How does a small protein cover exposed hydrophobic side chains while accommodating the charged ones beside them? That is the problem posed by this site on an HTH marR-type domain-containing protein, and the candidate is an 88-residue helical minibinder. Every structure here is predicted, and every verdict on binding is computed from those structures, not measured.

Target: MYEARRRRDTASPIKGLFGEPGWDILLDLFIARKTRTALQVSSVCAGAGLPSTTVLRWIARLEREGLIVRVADQEDARRRYVSLTAKGLRLTTSLLDAIGSIG

Starting binder: DNFISKELADGLKKFLKTYLKFLEKNVSPDLRPKVKKLLKMLDDNPNAMQRESSIIFYLSKFANILKQLSPKEKKKFKKFMEKQKKAQ

Structure prediction before any mutation:
């Protein structure tokens, strides 16, 4: 409880900002990168507040667009991590920089 | 200049239109024309959010409008924003 609540509070300012699955997934990955946290596909699904099938469809779409990549764990191929590509990072950074004066 | 799919672009457009429509009803008369103009530009350019440069342009215009809100208007906007995040 306390640990989960503190982690949510730390990420709270921008988590779920867009209310649109694709953009909010990119945002989650940006936050993870900033905190040097490796996110598994399962973690993205659990944190989205949407059915897993919906989140998986968006992950696949984002990967097809070259914005994210799924990488198998070297020791366990069933475990997959997700991360921003250079294109995804640049786009997400530019978007957040443009929004940064909201407040 | 990077391109994104229409599906992602439509999500950003929906995000912007949701907040701009709220602002249109809630800002002072001196800001209202700026909000209406941005809404019209979005409607007039159906592929507006597919290019990174266009995304930056629209989000920067949006942020500039928010910067000009009175403290009272900012409070209303923040409350609306929290309501939208809960509705996900």
């Amino acid at each position: 409880m306390y640990e989960a609540r503190r982690r949510r509070d730390t990420a709270s300012p921008i988590k779920g900002l867009f209310g649109e699955p694709g953009w909010d997934i990119l945002l989650d990955l940006f936050i993870a990168r900033k905190t040097r946290t490796a996110l598994q596909v399962s973690s993205v699904c659990a944190g989205a507040g949407l059915p897993s099938t919906t989140v998986l469809r968006w992950i696949a779409r984002l990967e097809r667009e070259g914005l994210i990549v799924r990488v198998a764990d070297q020791e366990d191929a069933r475990r997959r991590y997700v991360s921003l590509t250079a294109k995804g990072l640049r786009l997400t950074t530019s978007l957040l920089d443009a929004i940064g004066s909201i407040g | 200049d990077n391109f994104i799919s229409k599906e992602l672009a439509d999500g950003l457009k929906k995000f912007l239109k949701t907040y701009l429509k709220f602002l249109e009803k809630n800002v002072s008369p001196d800001l209202r024309p700026k909000v209406k103009k941005l809404l019209k530009m979005l409607d007039d350019n159906p592929n507006a959010m597919q290019r990174e440069s266009s995304i930056i342009f629209y989000l920067s215009k949006f942020a500039n409008i928010l910067k000009q809100l009175s403290p009272k208007e900012k409070k209303k906007f923040k409350k609306f924003m929290e309501k939208q995040k809960k509705a996900q």

Initially, the binder's first helix sets Leu8, Leu12 and Phe15 against a patch around target Phe18 and Trp23, while its third helix follows the target helix running from Arg90 to Ile102. Edits always refer to the binder. Each round is built on and compared with the baseline, the best design so far.

Round 1. How is binding affected by Asn2Leu, Phe3Tyr, Glu7Lys and Leu12Phe?

Result: Very negatively, in the prediction, and the baseline stays. Glu7 lies against target Arg61, where lysine might be repelled. Leu12 meets target Phe18, Trp23 and Leu95, where a ring might not fit. The variant has no reliable pose with which to check either idea.

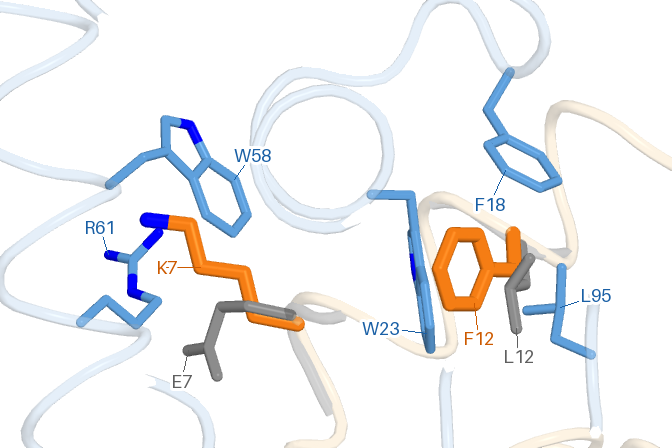
Leu12Phe and Glu7Lys near target Phe18, Trp23 and Arg61, with old side chains gray, new ones orange and target residues blue. Throughout, dashed lines are the polar contacts of just the one model drawn; some don't hold up in repeat predictions, and the text doesn't count them.

Round 2. Do Asn2Asp and Phe15Glu strengthen binding?

Result: No, predicted binding gets far weaker. In the baseline, Asn2 touches target Lys87 and Phe15 rests on target Phe18. The variant cannot be placed with confidence, plausibly because a carboxylate gives up water reluctantly and makes a poor partner for an aromatic ring.

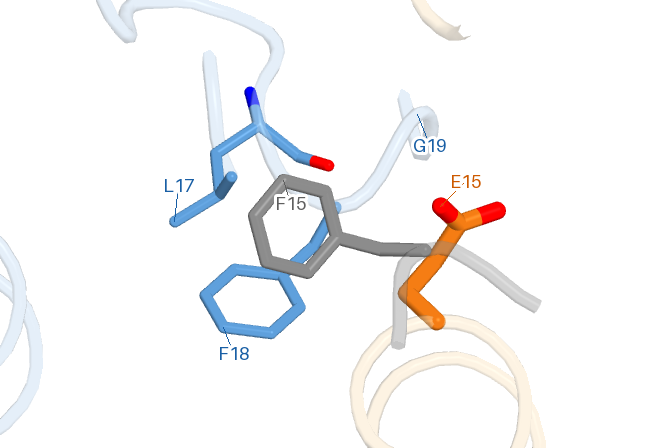
Phe15Glu beside target Leu17, Phe18 and Gly19.

Round 3. Lys14Arg with Lys83Glu: good idea or bad idea for binding?

Result: Good idea; predicted affinity rises, and this becomes the baseline. Arg14 keeps the salt bridge to target Glu20 and adds packing against it, as a broad guanidinium group can. Binder Phe15 gains target Leu17, while binder Asn2 leaves target Lys87. Position 83 makes no lasting contact before or after, but the two edits are not tested separately.

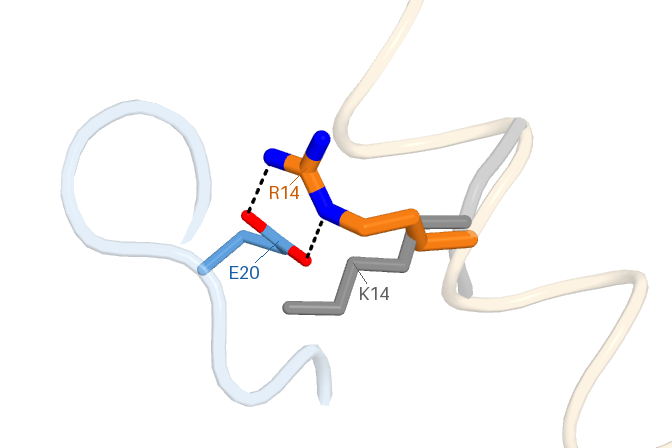
Lys14Arg beside target Glu20.

Round 4. Would Ile56Val, Ala63Lys and Lys67Met likely compromise the binder's hold?

Result: Unlikely; the hold is predicted to tighten, and all three enter the baseline. The smaller Val56 gives up packing against target Ser94 and Ala98. However, Lys63 now lies against target Ala98 and Ser101, and Met67 against Ser101, where their predecessors only grazed. The binder also shifts, forming a backbone hydrogen bond from Phe3 to target Lys87, so the gain may reflect a new overall fit.

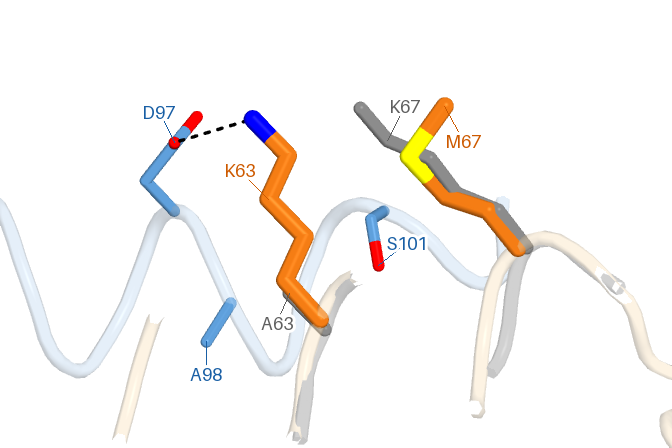
Ala63Lys and Lys67Met near target Asp97, Ala98 and Ser101.

Round 5. How is binding affected by Phe15Tyr and Leu69Gly?

Result: Negatively, with a large predicted loss and no dependable pose. The baseline's Phe15 now sits among target Ile14, Leu17, Phe18, Leu95 and Ile99, a nonpolar setting that probably cannot satisfy tyrosine's hydroxyl. Leu69 only brushes target Ile102, though glycine could also loosen the binder's loop.

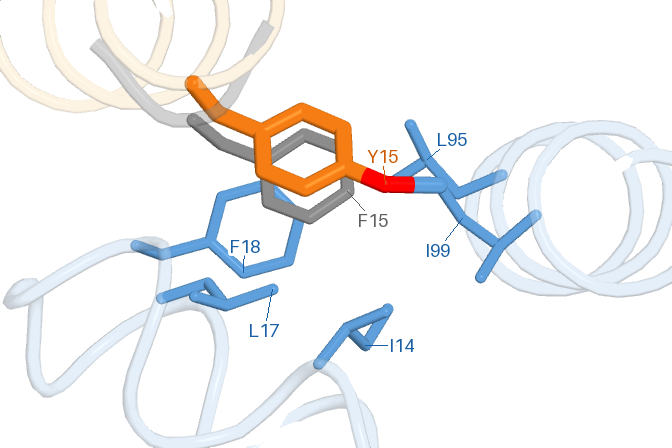
Phe15Tyr among target Ile14, Leu17, Phe18, Leu95 and Ile99.

Round 6. Do Leu8Ala and Lys85Gln strengthen binding?

Result: No, modelled binding falls steeply, and the pose becomes uncertain. Leu8 fits among target Gly22, Trp23, Trp58 and Leu62, a space that alanine's methyl would presumably leave underfilled. Replacing Lys85, which touches target Ser12 and Pro13, may also contribute.

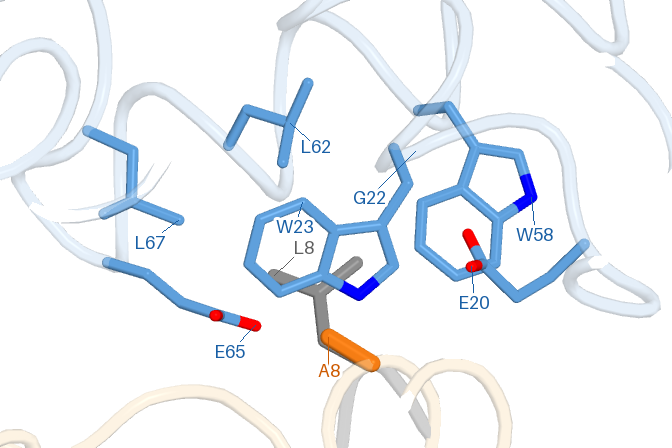
Leu8Ala near target Gly22, Trp23, Trp58 and Leu62.

Round 7. Arg14Tyr, Tyr19Glu, Glu52Ile and Met67Gln: good idea or bad?

Result: Bad idea; predicted binding drops. Position 14 loses its hydrogen bond to the backbone of target Phe18, and position 19 leaves target Ile14 and Leu17, unlikely partners for glutamate. Ile52 touches target Arg90 but cannot keep the salt bridge, while Gln67 only grazes target Ser101. The pose shifts too, so no single loss can take the blame.

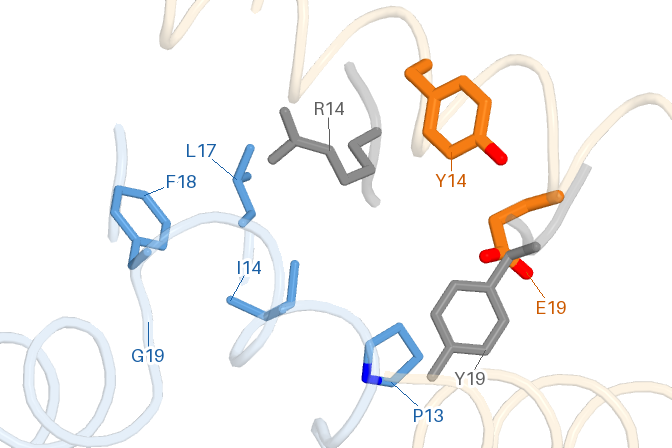
Arg14Tyr and Tyr19Glu near target Ile14, Leu17 and Phe18.

Round 8. Would Phe3Tyr, Ala9Gly and Asp30Lys likely compromise the hold?

Result: Unlikely; the computed hold stays about the same, and the baseline is kept. Position 3 bonds to target Lys87 through its backbone, which either ring allows. Positions 9 and 30 have no consistent target contact in either design.

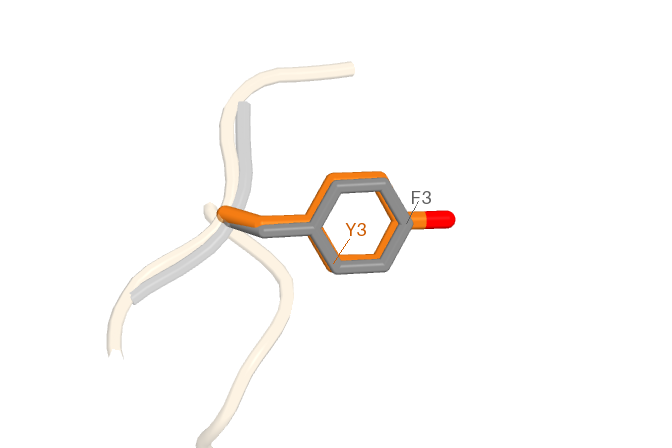
Phe3Tyr, with no target residue near enough to draw.

Round 9. How is binding affected by Asn2Leu, Phe3Gly, Leu8Ala and Glu82Gln?

Result: Predicted binding suffers badly, and no trustworthy pose emerges. Shortening Leu8 beside target Trp23 and Trp58 is again a likely cause. Still, positions 2 and 3 both engage target Lys87 in the baseline, and Glu82 skims target Pro13, so the cause is not isolated.

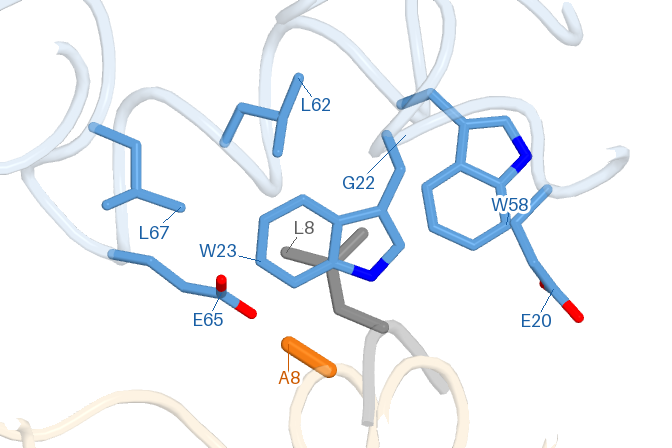
Leu8Ala beside target Trp23, Trp58 and Leu62.

Round 10. Do Arg14Lys, Phe15Met and Ser54Thr strengthen binding?

Result: No, it is predicted to be much weaker. Of the hydrophobic cluster around the old ring, Met15 retains only target Phe18, suggesting that a flexible nonpolar chain cannot substitute for that shape. Lys14 loses arginine's contacts with target Phe18 and Gly19, and position 54 stays out of the interface.

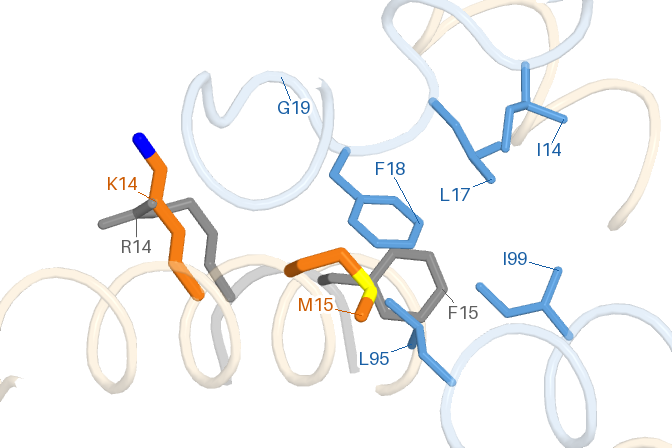
Phe15Met and Arg14Lys near target Leu17, Phe18 and Gly19.

Round 11. Glu7Ser, Phe15Tyr and Gln84Arg: good idea or bad?

Result: Bad idea; expected binding drops sharply, leaving the pose unresolved. Serine cannot reproduce Glu7's salt bridge to target Arg61, and Tyr15 again brings a hydroxyl to a nonpolar site. Arg84 adds charge where glutamine rests on target Leu17. Any of these could contribute.

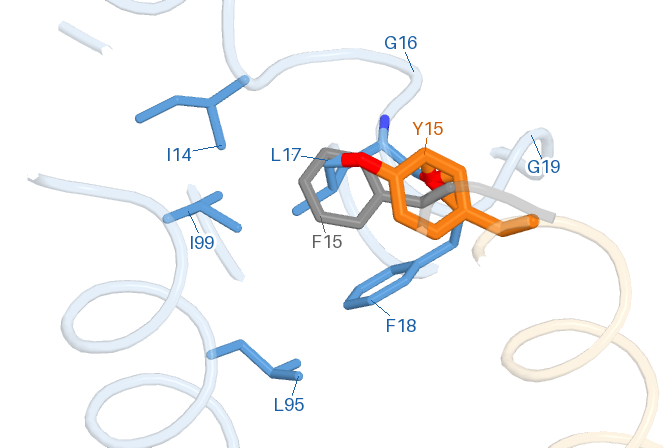
Phe15Tyr near target Ile14, Leu17, Phe18 and Ile99.

Round 12. Would Lys63Val and Leu66Gln likely compromise the hold?

Result: Yes, severely, according to the prediction. Valine is short and less favorable in helices, so it may miss Lys63's contacts with target Ala98 and Ser101. Gln66 adds polarity where leucine lightly touches target Ala98 and Ile99. Without a reliable pose, both explanations remain tentative.

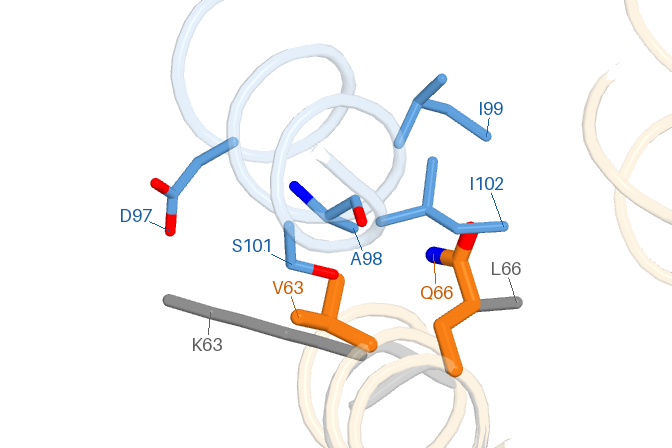
Lys63Val and Leu66Gln near target Ala98, Ser101 and Ile102.

Round 13. How is binding affected by Gly11Phe and Leu59Met?

Result: Very negatively in the model, which finds no convincing placement. Gly11 passes close to target Leu17, Phe18 and Glu20, perhaps leaving no room for a ring. Methionine may also fit less neatly than Leu59 against target Ser94, Leu95 and Ala98.

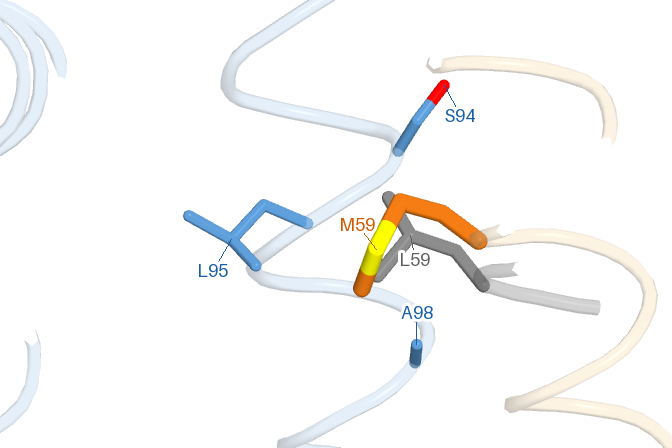
Leu59Met beside target Ser94, Leu95 and Ala98.

Round 14. Do Tyr19Phe, Ile55Val and Lys78Ser strengthen binding?

Result: No, predicted binding stays about level, so the baseline stands. Phe19 keeps target Leu17 but not Ile14, and Val55 still reaches target Leu91. Ser78 largely withdraws from target Ile102 while binder Leu66 settles against it, possibly offsetting the loss.

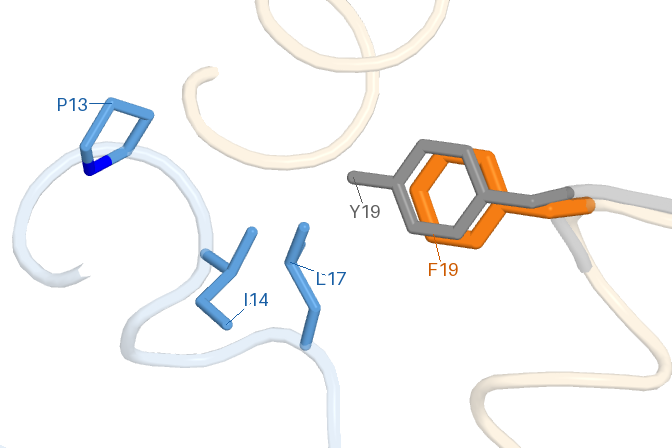
Tyr19Phe near target Pro13, Ile14 and Leu17.

Round 15. Phe3Tyr, Asn45Asp, Glu52Asp and Tyr58Ile: good idea or bad?

Result: Good idea; computed affinity rises, and all four join the baseline. Asp52 gives up the salt bridge to target Arg90, keeps target Leu91 and gains target Lys87. Binder Val56 now meets Arg90, and binder Leu66 meets target Ile102. Tyr3 keeps its backbone bond, and positions 45 and 58 remain off the interface. These exchanges do not clearly explain the gain.

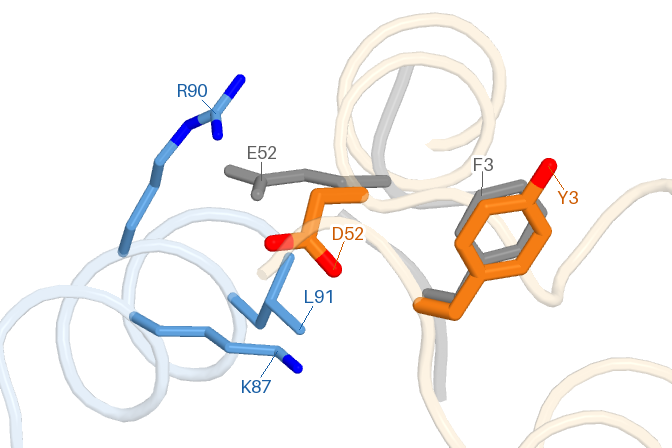
Glu52Asp and Phe3Tyr near target Lys87, Arg90 and Leu91.

Round 16. Would Pro33Ile, Val56Leu and Leu66Ile likely compromise the hold?

Result: Yes, the modelled hold weakens greatly. Leu56 loses valine's contact with target Arg90, and binder Asp52 leaves target Lys87 and Leu91. Ile66 keeps target Ile102 and adds Ser101, while position 33 stays clear of the target. The third helix may sit less well, but the contacts scarcely explain so large a drop.

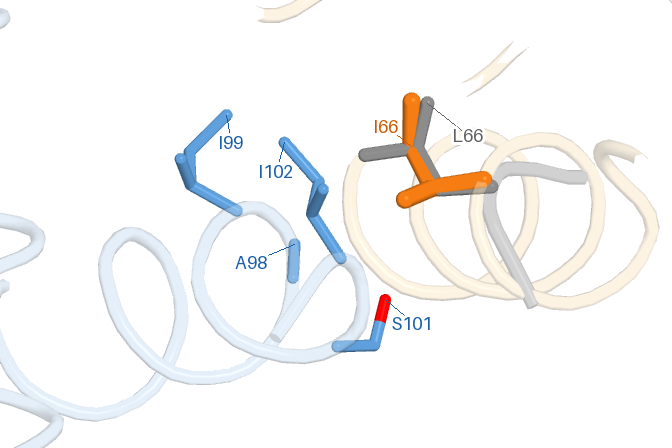
Leu66Ile near target Ser101 and Ile102.

Round 17. How is binding affected by Leu12Lys, Phe15Ile, Leu66Trp and Lys74Arg?

Result: Negatively, by a wide predicted margin, with no credible pose. Lys12 puts charge where leucine covers target Trp23, and Ile15 removes the ring beside target Phe18. Positions 66 and 74 both touch target Ile102, where larger replacements may crowd each other.

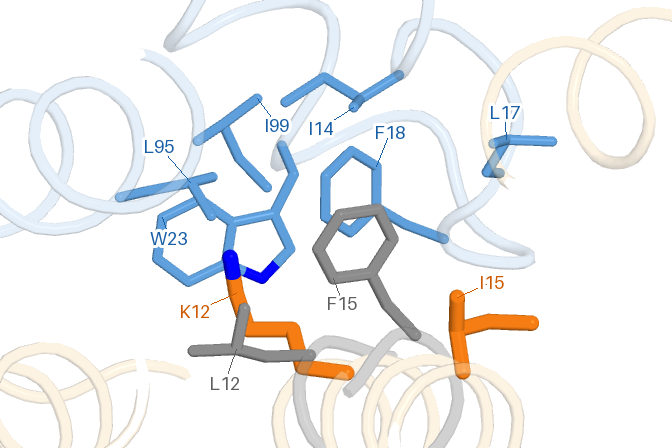
Phe15Ile and Leu12Lys near target Phe18, Trp23 and Ile99.

Round 18. Do Leu8Ser, Arg14Ser, Leu66Tyr and Gln88Lys strengthen binding?

Result: No, predicted binding is far weaker and the placement doubtful. Small, polar serine seems ill suited to Leu8's place by target Trp23 and Trp58. Arg14 now only grazes the target, but changing Leu66 on target Ile102 and Gln88 on target Gly16 and Leu17 could add to the loss.

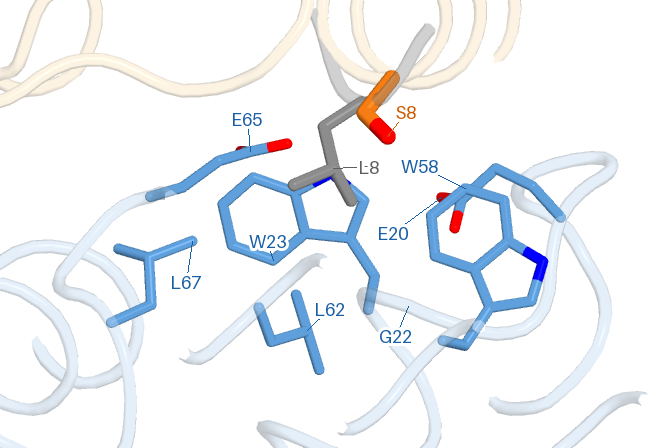
Leu8Ser near target Trp23, Trp58 and Leu62.

Round 19. Phe15Tyr, Ser53Asp and Phe62Ile: good idea or bad?

Result: Bad idea; computed binding drops heavily. Tyr15 keeps target Phe18 and Ile99 but loses Ile14 and Leu17, consistent with a poorly accommodated hydroxyl. Ile62 no longer reaches target Ile99, and Asp53 loses serine's faint contact with target Arg90.

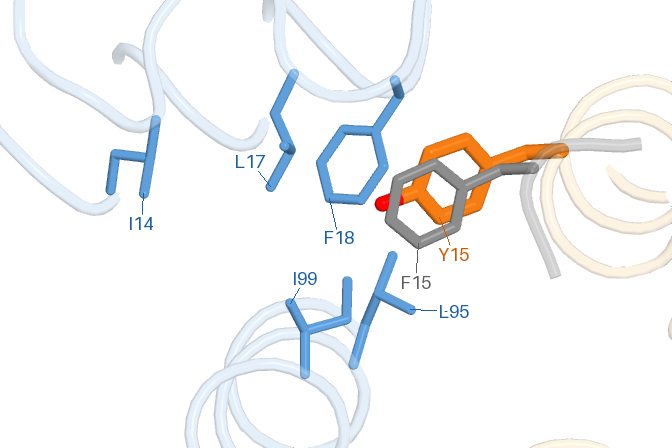
Phe15Tyr among target Ile14, Leu17, Phe18 and Ile99.

The best design is the baseline from round 15, predicted to bind far better than the start and modelled with a confident interface. It carries Phe3Tyr, Lys14Arg, Asn45Asp, Glu52Asp, Ile56Val, Tyr58Ile, Ala63Lys, Lys67Met and Lys83Glu.

Final binder: DNYISKELADGLKRFLKTYLKFLEKNVSPDLRPKVKKLLKMLDDDPNAMQRDSSIVFILSKFKNILMQLSPKEKKKFKKFMEEQKKAQ

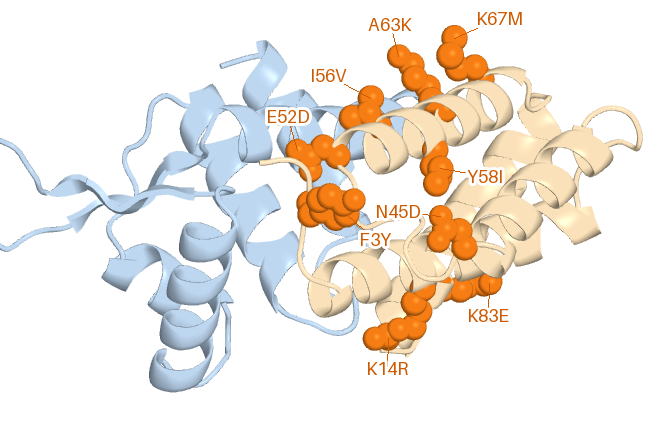
The final complex, with the target pale blue, the binder pale orange and side chains changed from the start as orange spheres.

For this target, the predictions favor two hydrophobic anchors on the binder's first helix: leucine at 8 against target Trp23, Trp58 and Leu62, and phenylalanine at 15 against target Ile14, Leu17, Phe18 and Ile99. Binder Leu12 adds cover over target Trp23. Polar partners line the edge, with binder Ser5 bonding to target Glu65 and binder Glu7 pairing with target Arg61.

Along the target's last helix, they favor nonpolar binder residues at 55, 59, 62 and 66, facing Leu91, Leu95, Ile99 and Ile102 respectively. Long side chains at binder positions 63 and 67 reach target Ser101, and the binder's fourth helix adds contacts at target Pro13, Leu17 and Ile102. Binder Arg14, Asp52 and Val56 each accompany a predicted gain, while conservative edits at 3, 19 and 55 appear tolerated.

The predictions argue most consistently against shrinking binder Leu8 or replacing Phe15, even with tyrosine or methionine. Every variant that replaces Leu66 or removes the acid at 7 also fares much worse. Because all these edits come with others, the advice rests on recurring patterns and modelled contacts, and no single edit's effect is established.